# Nanobody design against a bacterial plasmid stabilization protein

Target, plasmid stabilization protein: MRVVYHPDAEAELTEAALYYDQRVPGLGDSFLRAFESALAEIEKQPQWWPIVEGDLRYRSLRRFPYAVYYRIVDDELRILVVKHHKRHPDYWRYRLRDER

Starting nanobody, numbered sequentially: QVQLQESGGGLVQAGSSLRLACAATGSISSFFSVGWYRQAPGKQRGMVAIIFSDGGTDYADSVKGRFTISRDNAKNTVYLQMNSLKPEDTATYYCHAYYLDEDDPPGETYLYWGQGTQVTVSS

All effects on binding described here come from predicted structures, not from laboratory measurements.

## Step 1: F32L + F52P + T57W

These changes are predicted to destabilize the complex severely. In the starting binder, F32 in CDR1 rests against target L27, R63 and F64. In CDR2, F52 also meets L27 and R63, while T57 only grazes R63. The variant cannot be placed reliably, so its contacts are unknown, but removing both rings plausibly leaves this patch poorly covered. The starting design is kept.

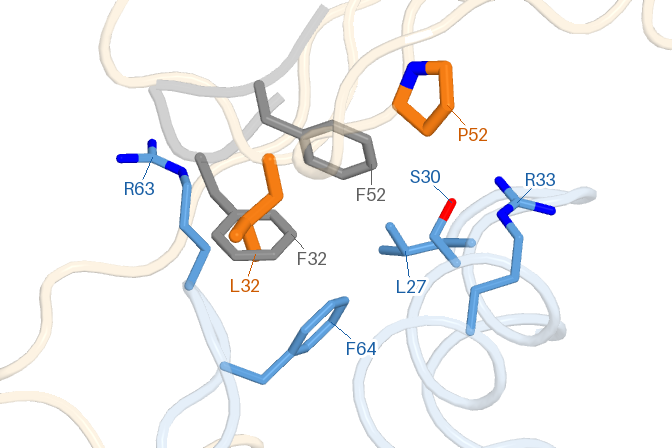
F32L + F52P near target L27, R63 and F64, with old side chains gray, new ones orange and target residues blue. Each close-up shows one of several predicted models, with close polar atoms joined by dashes; only those that persist from model to model count as bonds in the text.

## Step 2: F32M + F52A + D58E

Predicted binding is greatly reduced. Both rings over target L27 and R63 are again removed, along with D58 in CDR2, which hydrogen-bonds to target S30 and forms a salt bridge with R33. Glutamate keeps the charge, but its extra length may not suit that geometry. No dependable arrangement emerges to show which loss matters most.

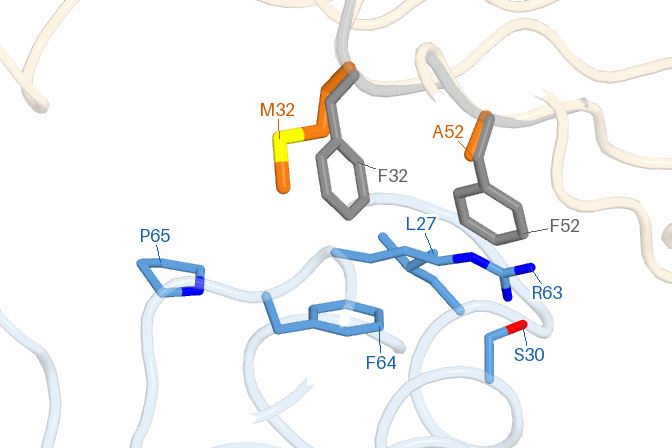
F32M + F52A overlaid on the earlier pose, beside target L27, R63 and F64.

## Step 3: F32L + D54N + D58S

Predicted affinity decreases sharply. The binder's CDR2 aspartates, D54 and D58, form salt bridges with target R63 and R33, respectively. The variant's position is uncertain, but neutral asparagine and serine cannot supply that charge pairing, which may compound the loss of the F32 ring.

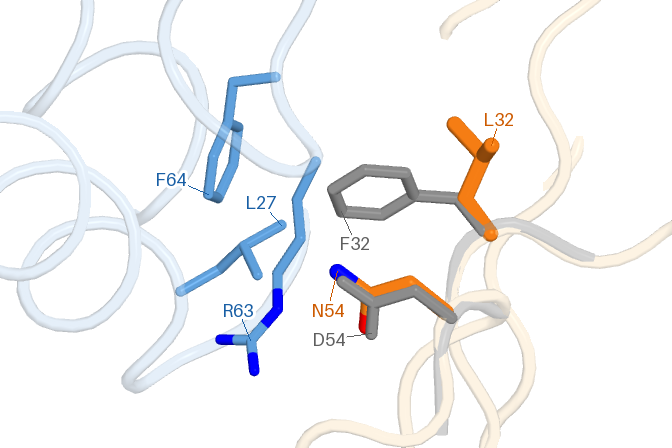
F32L + D54N overlaid on the earlier pose, with target L27, R63 and F64.

## Step 4: F32Y + P105L

This pair is predicted to be strongly deleterious. Tyrosine keeps the ring of binder F32 but adds a hydroxyl, which could be costly to bury near target L27 and F64. P105 in CDR3 has no stable target contact, although replacing it could alter the loop's shape. The modelled complex is too uncertain to separate these explanations.

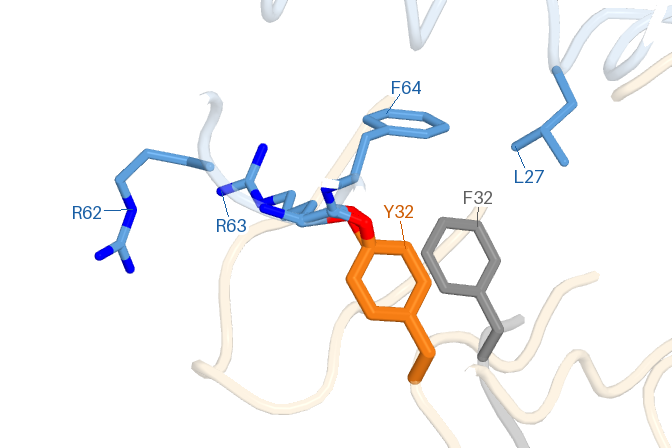
F32Y beside target L27, R62, R63 and F64.

## Step 5: F32Y + G56W + D103Y

A large decrease in predicted affinity follows. Besides adding the hydroxyl at binder position 32, this step removes the salt bridge from D103 in CDR3 to target K86. It also puts a bulky tryptophan in CDR2, where G56 lightly brushes target R63. Lost charge pairing and crowding are both possible, but the new contacts are unresolved.

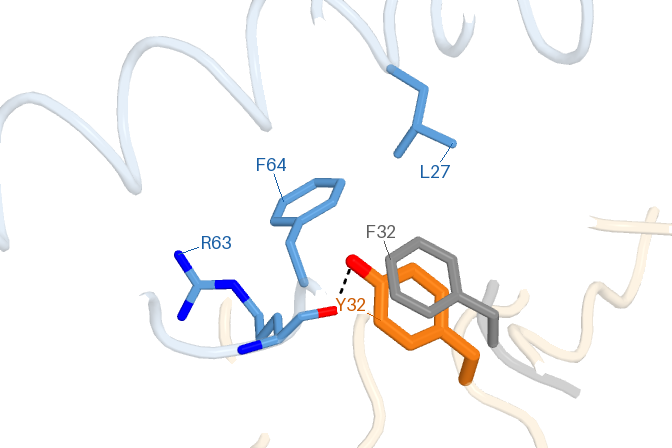
F32Y with target L27, R63 and F64.

## Step 6: F52H + Y98R

The complex is predicted to be much less stable. Y98 in CDR3 lies against target R23, V24 and L27, so arginine would bring positive charge to a partly hydrophobic surface that already carries one. Histidine at binder position 52 likewise offers target L27 a more polar partner. Without a trustworthy pose, both mismatches remain inferences.

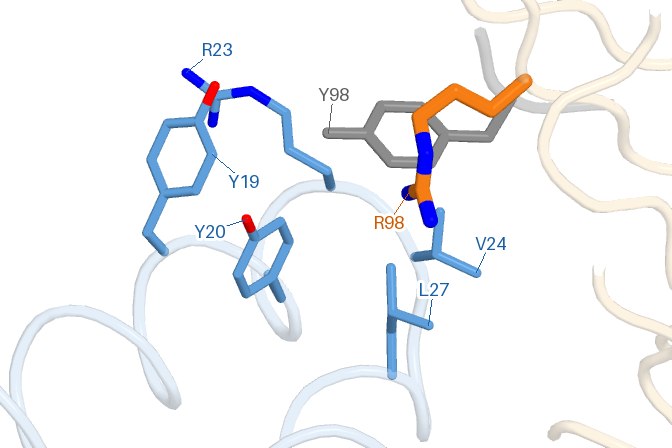
Y98R overlaid on the earlier pose, near target R23, V24 and L27.

## Step 7: D58Q + L100A

Predicted binding is reduced, though less drastically than in the preceding steps. Glutamine cannot reproduce the salt bridge from binder D58 to target R33, and alanine shortens the CDR3 side chain that leans on target P65. Either loss could contribute, and the variant's placement is unclear. The starting nanobody remains the best design so far.

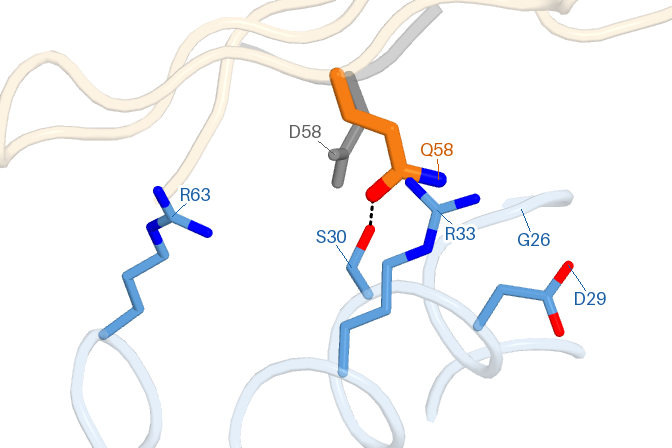
D58Q near target D29, S30 and R33.

## Step 8: F32S + Y98L + E102L

Together, these changes are predicted to be highly deleterious. The binder gives up one ring against target L27, R63 and F64 and another against R23, V24 and L27. E102 in CDR3, which contacts target P65, is also replaced. No reliable new contacts emerge, but reduced aromatic coverage around L27 is a reasonable explanation.

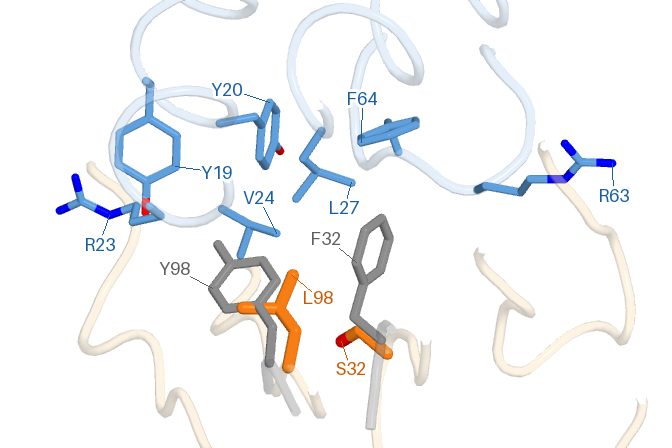
F32S + Y98L among target R23, V24, L27, R63 and F64.

## Step 9: F32N + P105L

Predicted affinity falls steeply. Small, polar asparagine seems a poor substitute for binder F32 against target L27 and F64, and the variant has no well-defined binding position. As in step 4, P105L comes along, so an effect on the CDR3 loop cannot be excluded.

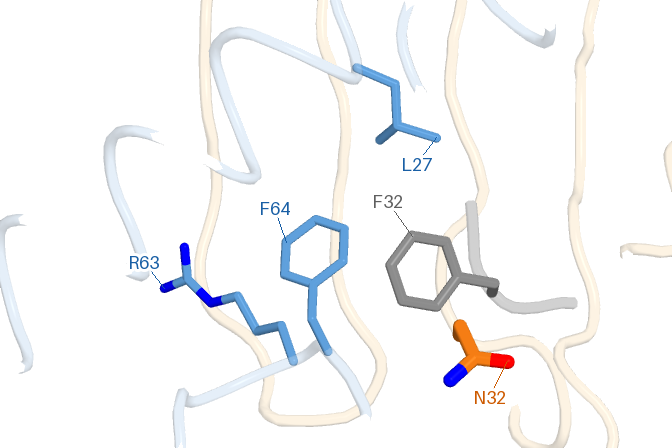
F32N beside target L27, R63 and F64.

## Step 10: F32N + I50L + L100Y

This combination is predicted to destabilize the complex greatly. The polar change at binder position 32 comes with a reshaped side chain at I50 in CDR2, which skims target P25, and a larger one at L100, next to target P65. Losing the F32 ring may be enough, but the uncertain structure cannot show this. None of the changes up to here is carried forward.

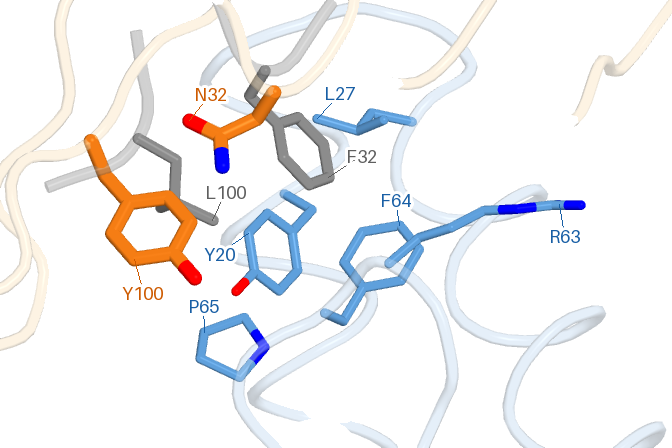
F32N + L100Y near target Y20, L27, F64 and P65.

## Step 11: Y98F + L100V + P105F

Predicted affinity increases, making this the best design so far. Binder F98 keeps the tyrosine's contacts with target R23, V24 and L27 and adds Y20. V100 gives up target P65 and only brushes Y19. F105 reaches target H84 and R87, whose flat side-chain groups can suit an aromatic partner, whereas proline had no lasting contact.

Elsewhere, binder F52 gains contact with target F64, and binder T109 with target R23. The broader packing probably explains the gain, although no single change can be credited. All three are carried forward.

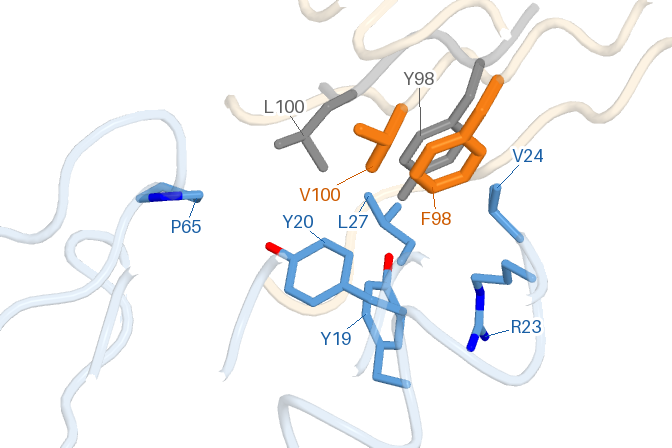
Y98F + L100V with target Y19, Y20, R23, V24, L27 and P65.

## Step 12: F98A + V100F

The pair is predicted to stabilize the complex and gives the new best design so far. In effect, a ring moves along CDR3. A98 retains only a glancing contact with target V24, while F100 takes over Y20, R23, V24 and L27 and also sits against Y19. Binder F32 gains packing against target R63, and binder F52 loses its contact with target F64.

Position 100 appears to give a ring better reach across this target helix, with the small alanine perhaps making room. The two changes are kept together.

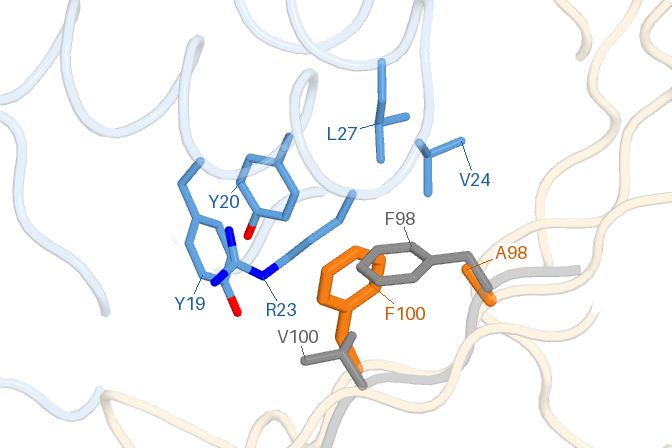
F98A + V100F against target Y19, Y20, R23, V24 and L27.

## Step 13: S33F + A98P + L111P

Relative to the step 12 design, predicted binding is greatly reduced. Binder S33 in CDR1 and A98 make only marginal contact with target V24, while L111 in CDR3 lies against target R23. A bulky ring at 33 may crowd the interface, and two prolines may distort the backbone supporting F100. The prediction is too uncertain to confirm either effect.

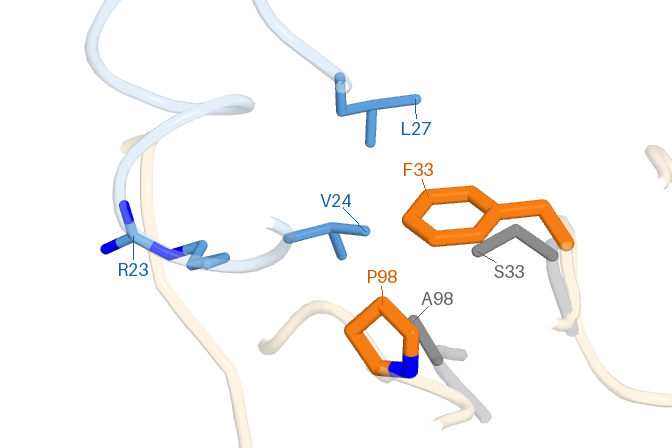
S33F + A98P overlaid on the earlier pose, beside target R23, V24 and L27.

## Step 14: F32Y + D103G + F105V

The predicted effect is strongly deleterious. In the best design so far, binder D103 scarcely reaches target K86, whereas F105 spans H84, K86 and R87. Valine would cover less of that loop, glycine may loosen CDR3, and tyrosine again adds a hydroxyl at position 32. Where the variant would sit is unresolved.

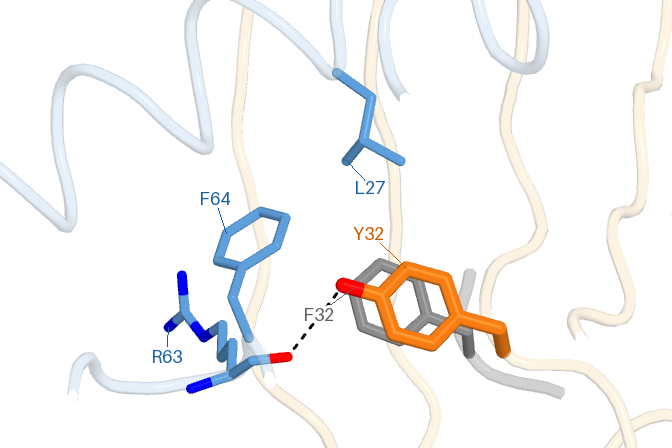
F32Y next to target L27, R63 and F64.

## Step 15: F32L + F100Y + G107Y

Predicted affinity drops far below that of the best design so far. The binder loses its ring at 32, gains a hydroxyl where F100 covers the target helix, and adds bulk at G107 in CDR3, which grazes target Y19. Each could disturb the packing, but there is no credible pose to distinguish them.

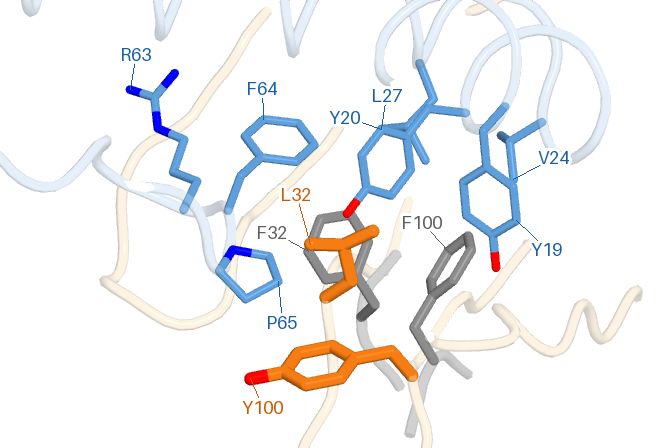
F32L + F100Y among target Y19, Y20, V24, L27, R63 and F64.

## Step 16: F105P + L111T

These changes are predicted to destabilize the complex. Binder P105 keeps contact with target K86 but loses H84 and R87, and the shorter T111 hardly reaches target R23. A new backbone hydrogen bond from binder G107 to target Y19 apparently does not make up for the lost packing. Neither change is kept.

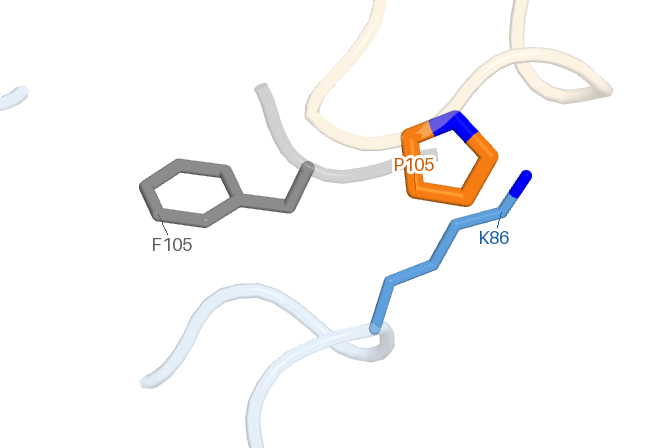
F105P beside target K86, with the old binder overlaid on the new pose.

## The resulting design: Y98A + L100F + P105F

The best design overall comes from step 12. Its predicted binding is greatly improved over the start, and its interface is modelled with confidence.

Final sequence: QVQLQESGGGLVQAGSSLRLACAATGSISSFFSVGWYRQAPGKQRGMVAIIFSDGGTDYADSVKGRFTISRDNAKNTVYLQMNSLKPEDTATYYCHAAYFDEDDFPGETYLYWGQGTQVTVSS

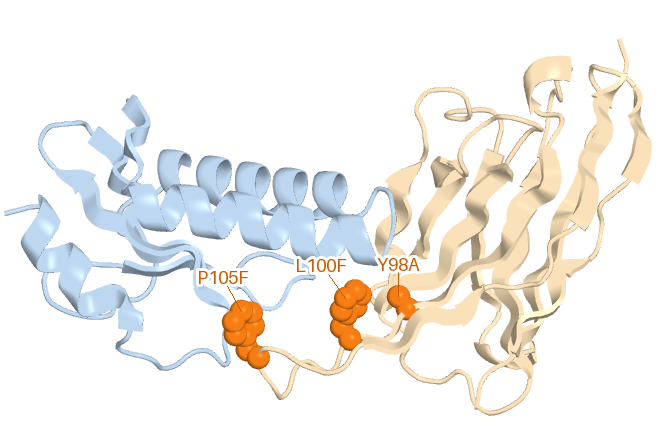
The final complex, with the target pale blue, the binder pale orange and the side chains of Y98A + L100F + P105F as orange spheres.

## What the predictions favor for this target

The predictions favor aromatic coverage of three target patches. Binder F32 and F52 cover the area around L27 and R63, F100 covers Y19, Y20, R23, V24 and L27, and F105 covers H84, K86 and R87. A ring at 100 with alanine at 98 is preferred to a ring at 98 with valine at 100.

Around these rings, the favored binder keeps acidic D54 against target R63, and D58 against S30 and R33. Its framework Y37 hydrogen-bonds to the backbone of target P25 and its H96 contacts V24, though neither position is varied. Binder E102 adds packing against target P65, as do T109 and L111 against R23.

The predictions argue against replacing binder F32: every variant doing so fares much worse, even with tyrosine, although each also carries other changes. With the same caveat, they disfavor replacing F52, neutralizing the CDR2 aspartates, shrinking F105 or L111, placing positive charge at 98, and introducing proline at the interface.